The DUF4440 domain-containing protein, a bacterial target, presents a site of mixed chemistry: aliphatic and aromatic side chains lie among aspartates and arginines. A binder has to cover the nonpolar surface without stranding those charges away from water or a partner. The candidate here is a helical minibinder of 94 residues. All structures and binding outcomes below come from computation, not measurement.

Target sequence: MSPEEQLLRLEKEFAEAVVKNDPEAIARFVADDWIIIDADGGIVDKVRFLTVVKSHDLTHEIMESDDIRVRVYGDSAVVTTLTRTKGKFMRQDFSTQERSTDFFVKVDGRWQCVLTQLTRFAK

Starting binder: SRLSPIAMIIFAFSGLSPDNREVMADFFGGMNEVADDAGEFTEAELRAELQEVIDDTLAEFEKHVETEEDRKALEELKVHGQNLLEIVVREKLQ

This is the structural model for those sequences.
């Protein structure tokens, strides 16, 4: 399986883990030092993200990606998507459409996401 | 104009007391309610409405501090509450 095919599969499996609200499955895709930088410049780390999934404060009903583009540079890769989400955080509904950029590194034969950058798209 | 999930997650900690979990949920609801009506305010009025939600939340949160996580969340709310206010105001100006 090519690196590109592996990364396409990982993006799909990550979205499935998020919609299942499964913190252990989510944790397998991201490095211990993974962060999310949102469209407003806020930063959330792996520990904080998994905490709110484990507590059920954050749930996703929908995470669907298209326009998935994979670029591989040895043991590093960049994956960009157009991703739509729907869910709840502490009784607040959310619905997003964002360009997602995921940076991956391959460590000990396994791809791990180290950074997710979100860019607002709905305009 | 709703707060993104990432913006709200910044304030979440495990181990909050049940009372302060409800206070945080009410905070996000109040901020979103003001944000939904942002077009009905001048910038100064919007800032005042958002600041009132923040101040009421801080006062209520302080009554219920029971855990170290509650204490950390109170400190972050004091700092990051203004950041959320600025996000809502910026969305209105665009």

In the starting model, the binder's first helix lies against target Ile36, Val44, Val52, Phe89 and Phe94. Its second helix covers the target loop carrying Met90 and Arg91, and its fourth reaches target Asp40 and Arg120.

Trial 1 makes F28M+R90Q, and computed binding goes down sharply. Binder Phe28 normally rests against target Phe89 and Met90, while binder Arg90 forms a salt bridge with target Asp40. The variant gives up both the ring and the charge, but it cannot be placed reliably on the target, so its contacts offer no way to divide the blame.

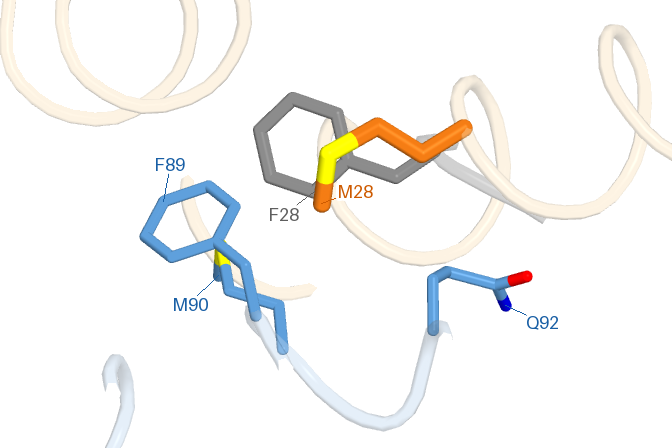
F28M near target Phe89, Met90 and Gln92, with the old side chain in gray, the new one in orange and the target residues in blue. Only one of the repeated predictions is pictured each time, with dashes for its possible hydrogen bonds; only those that persist from model to model count as bonds in the text.

Trial 2, M8H+G29H, is expected to hurt. Binder Met8 starts out against target Phe89 and Gln92, and binder Gly29 only grazes that glutamine. Histidine may be too polar for the first position or too bulky for the second, though no dependable binding geometry emerges to test either idea. The starting design stays.

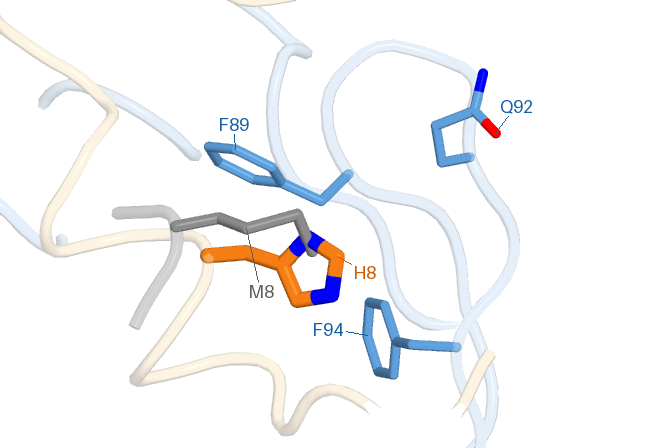
M8H beside target Phe89, Gln92 and Phe94.

With I9M+A25Y in trial 3, the modelled interaction gets stronger. In the first helix, binder Ile9 contacts target Val44, Arg48, Val52 and Phe89; the unbranched methionine keeps Phe89 and reaches Leu58. In the second, Tyr25 extends alanine's contact with target Met90 to Arg91. Greater reach plausibly helps at either position, and the pair becomes the best design so far.

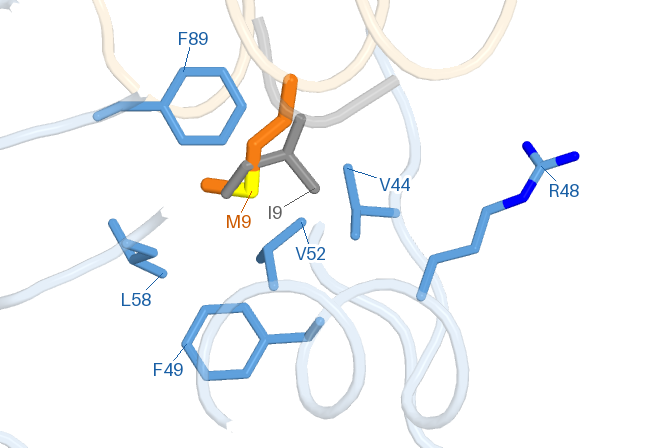
I9M among target Val44, Arg48, Phe49, Val52, Leu58 and Phe89.

Trial 4 introduces P5V+F13A and is predicted to be deleterious. Binder Pro5 sits against target Phe94 and Thr96, whereas valine merely brushes Asp38. Trimming the binder's loop residue Phe13 to alanine gives up target Val44 and Val52 and leaves little contact with Arg48. The binder shifts, perhaps for want of this nonpolar support.

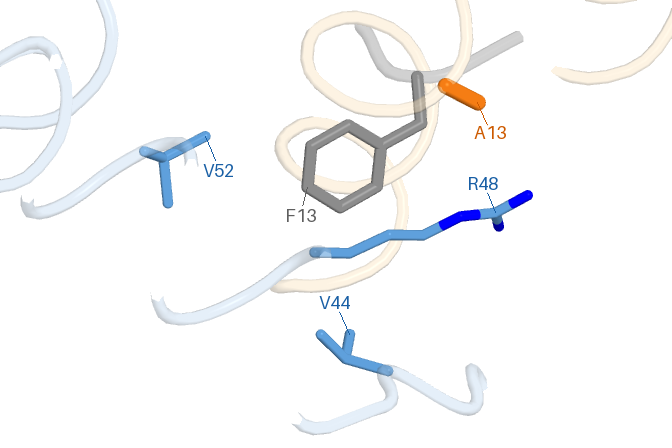
F13A with target Val44, Arg48 and Val52.

In trial 5, R2L+R90K is predicted to bind much more weakly. Binder Arg2 has only a glancing contact with target Ser95, and leucine finds no lasting partner. Lysine keeps the charge of binder Arg90 but not its salt bridge to target Asp40, and the binder moves. Positive charge alone seems insufficient to hold that pairing, although either replacement could cause the drop.

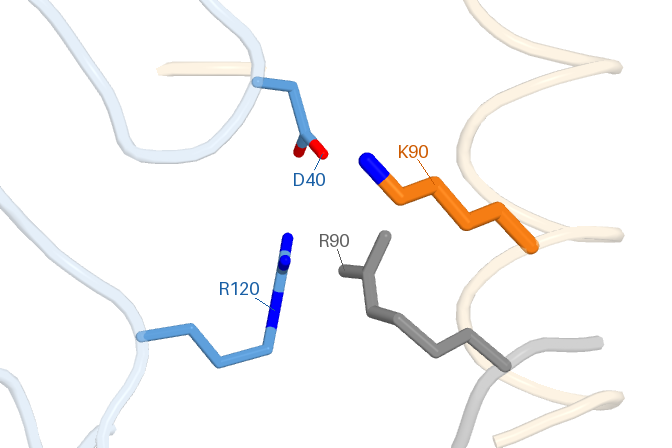
R90K near target Asp40 and Arg120.

Trial 6 tries Y25W+R90E, and the modelled interaction gets weaker. Tryptophan covers the same target residues as tyrosine, Met90 and Arg91, so the larger ring gains no new partner. Glutamate at binder position 90 loses the bridge to target Asp40, as one would expect between acids, and is the more obvious suspect.

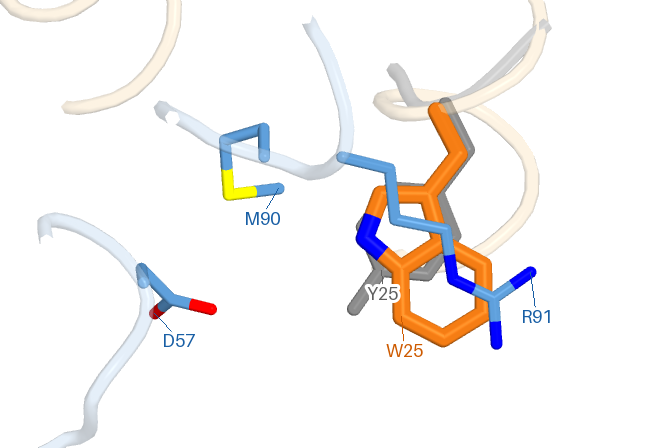
Y25W alongside target Asp57, Met90 and Arg91.

Trial 7 brings I10R+A12D, and computed binding goes up. Binder Ile10 lies on target Gly42 and Val44; arginine keeps Gly42 and adds a salt bridge to target Asp38. In the following binder loop, position 12 trades target Phe89 for Arg48. Each new charge thus meets an opposite one, which may explain the gain, and both replacements are carried forward.

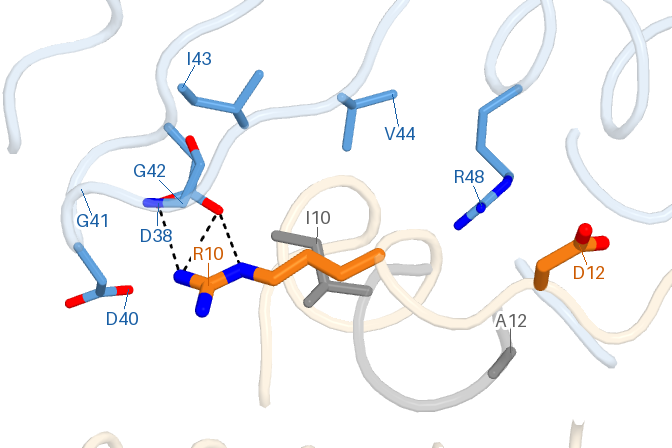
I10R+A12D with target Asp38, Asp40, Gly42, Val44 and Arg48.

Trial 8, R10N alone, is predicted to be neutral. Asparagine gives up the bridge to target Asp38 and settles against target Val44. That bridge therefore looks dispensable: either the new contact compensates, or binder Asp12 supplies much of the preceding gain. The best design so far keeps Arg10.

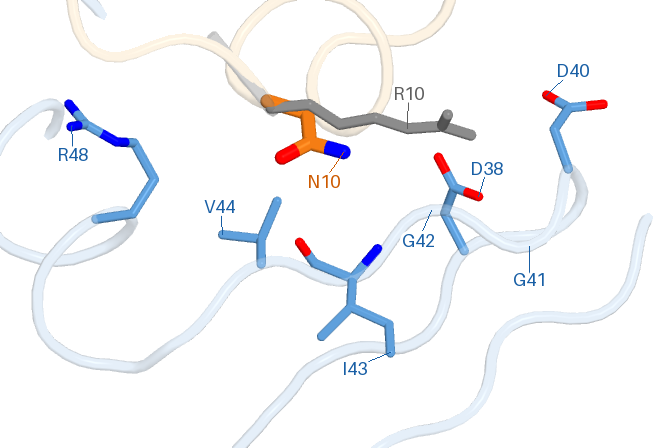
R10N near target Asp38, Gly42, Val44 and Arg48.

P5F+N32S, in trial 9, is expected to hurt badly. Phenylalanine retains proline's contacts with target Phe89 and Phe94 and adds Leu58, but the shorter serine loses the hydrogen bond from binder Asn32 to target Gln92. Binder Arg2 also lets go of the target's Asp93 backbone, and binder Asp12 leaves target Arg48. The extra nonpolar contact apparently cannot pay for these losses.

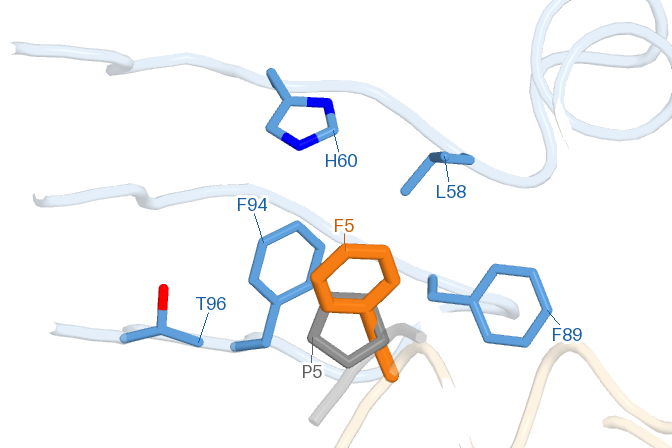
P5F among target Leu58, His60, Phe89, Phe94 and Thr96.

For trial 10 the replacements are M9W+F13L, and computed binding goes down. By now binder Met9 nestles among target Val44, Phe49, Val52, Leu58 and Phe89. Tryptophan keeps them all, but binder Ile6 is displaced from target Ile36 and Val44, which suggests crowding. Meanwhile leucine at position 13 holds only target Met90, where phenylalanine also reaches Val52, Asp57 and Phe89.

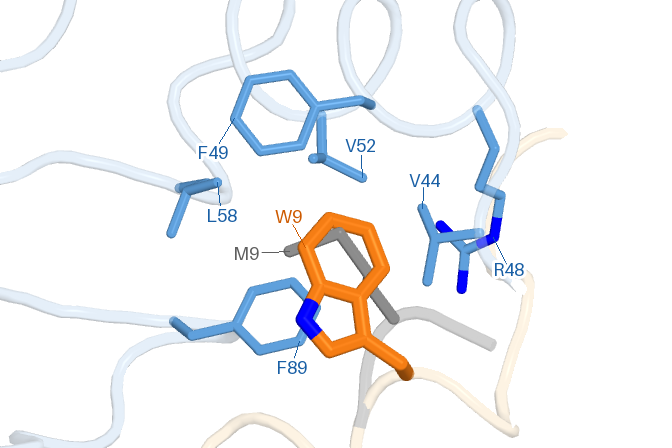
M9W surrounded by target Val44, Arg48, Phe49, Val52, Leu58 and Phe89.

Trial 11 makes M8Y+S14Q, and the modelled interaction gets far weaker. Tyrosine meets target Phe89 as methionine does, and glutamine firms up a faint contact with target Thr51, so the local contacts do not explain the result. The cost may lie elsewhere, since hydrogen bonds from binder Arg2 to target Asp93 and binder Asn32 to target Gln92 disappear.

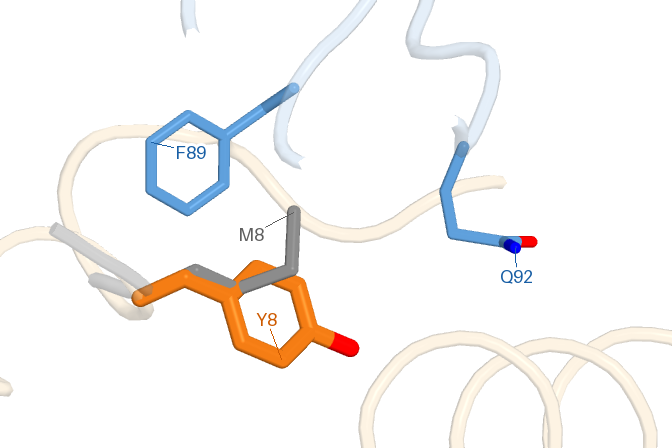
M8Y next to target Phe89 and Gln92.

Trial 12, the single replacement F28Y, is predicted to be beneficial. The ring on the second helix stays against target Met90 and Gln92 but leaves Phe89. Elsewhere, binder Ser4 gains a hydrogen bond to target Asp38, and binder Arg10 switches its salt bridge to target Asp40. A hydroxyl may suit this partly polar edge, although no hydrogen bond from it is seen. Tyr28 joins the best design so far.

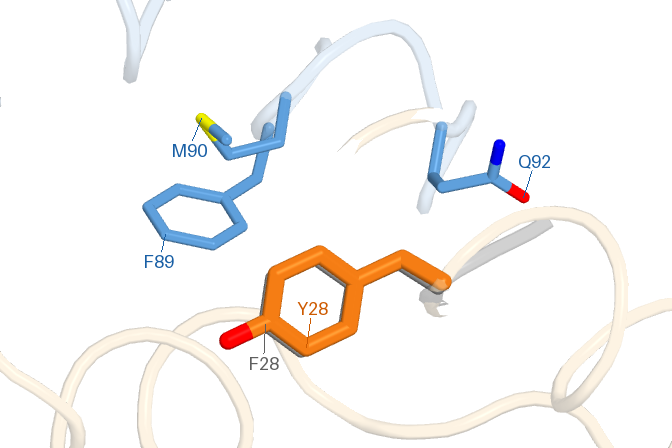
F28Y with target Phe89, Met90 and Gln92.

In trial 13, E91R leaves computed binding essentially unchanged. Glu91, on the binder's fourth helix, has no persistent partner at this stage. Arginine there pairs with target Asp40, but it also approaches the like charge of target Arg120, and binder Arg10 loses its own bridge to Asp40. These effects plausibly cancel, and the glutamate stays.

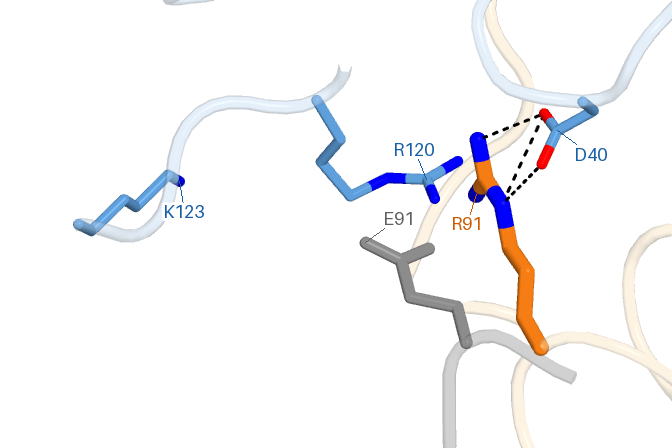
E91R near target Asp40, Arg120 and Lys123.

Trial 14 combines F11Y+F13P, and the design is predicted to bind more tightly. The direct contacts hardly say why: position 11 loses a backbone hydrogen bond with target Arg48, and proline keeps target Val52 and Met90 while giving up Asp57 and Phe89. Proline may stiffen the loop in a useful shape, since binder Met9 regains target Leu58 and binder Tyr28 now reaches target Phe89, but tyrosine could contribute too. Both are carried forward.

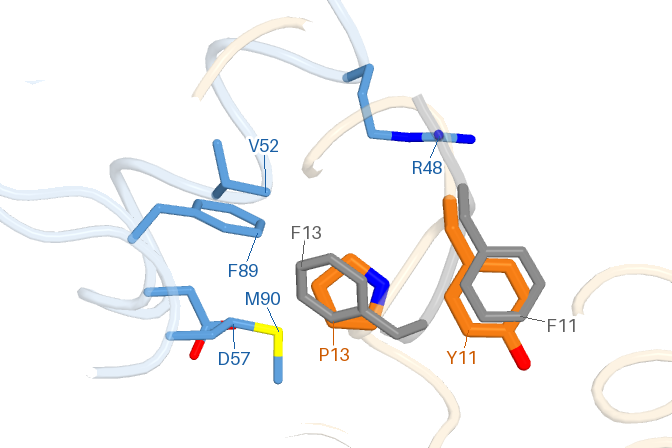
F11Y+F13P with target Arg48, Val52, Asp57, Phe89 and Met90.

With P5L+M8F in trial 15, computed binding goes down steeply. Leucine adds target Leu58 and Phe89 to proline's contact with Phe94, while phenylalanine at position 8 keeps target Phe89 but loses Gln92. Binder Arg2 again loses its hydrogen bond to target Asp93. Bulkier side chains here may keep the first helix from seating well.

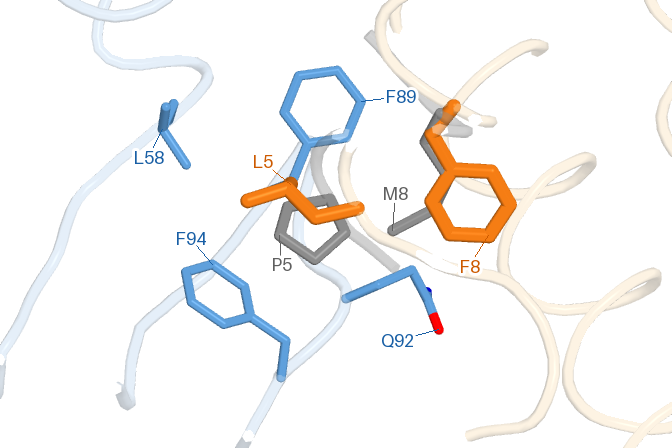
P5L+M8F beside target Leu58, Phe89, Gln92 and Phe94.

Trial 16, R2K+R10D, is predicted to be strongly deleterious. Lysine still touches target Asp93 but lacks arginine's hydrogen bond to its backbone. Binder Arg10 lies along target Gly42 and Val44 and has a backbone hydrogen bond with Arg48, whereas aspartate only skims target Ile43. Since asparagine is tolerated at this position in trial 8, repulsion from target Asp38 and Asp40 is a reasonable guess, though the lysine may share the cost.

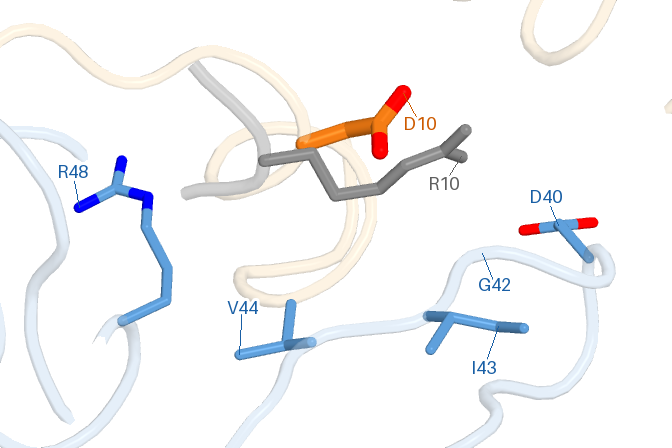
R10D near target Asp40, Gly42, Ile43, Val44 and Arg48.

The best design overall is that of trial 14, carrying I9M+I10R+F11Y+A12D+F13P+A25Y+F28Y, and it is predicted to bind far more tightly than the start.

Final binder: SRLSPIAMMRYDPSGLSPDNREVMYDFYGGMNEVADDAGEFTEAELRAELQEVIDDTLAEFEKHVETEEDRKALEELKVHGQNLLEIVVREKLQ

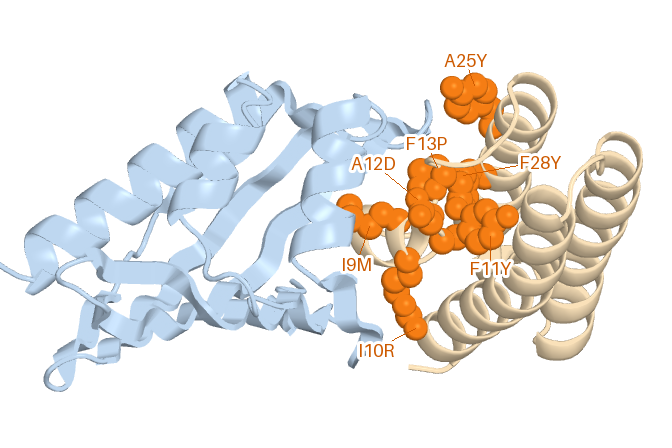
The whole final complex, with the target in pale blue, the binder in pale orange and side chains that differ from the start as orange spheres.

The predictions favor a first helix that fills the target's nonpolar patch with moderately sized side chains: binder Pro5 against target Phe94, Ile6 against Ile36 and Val44, Met8 against Phe89, and Met9 among Val44, Phe49, Val52, Leu58 and Phe89. In the next loop they favor binder Asp12, paired with target Arg48, flanked by Tyr11 and Pro13. On the second helix, tyrosines at 25 and 28 cover target Met90 and its neighbors; of all the retained replacements, only F28Y has a predicted benefit shown on its own.

Around this core, the favored design supplies polar partners: binder Arg2 for the backbone of target Asp93, Ser4 for Asp38, Arg21 for Asp57, Glu22 for Arg91, Asn32 for Gln92 and Glu91 for Arg120. Binder position 10 accepts arginine or asparagine. The predictions argue against larger residues at binder position 5, rings at 8, tryptophan at 9, an acid at 10, and replacing Arg2 or Arg90, even though Arg90 has no steady target contact in the final model. Each of those cautions rests on paired replacements, so none is firmly tied to a single position.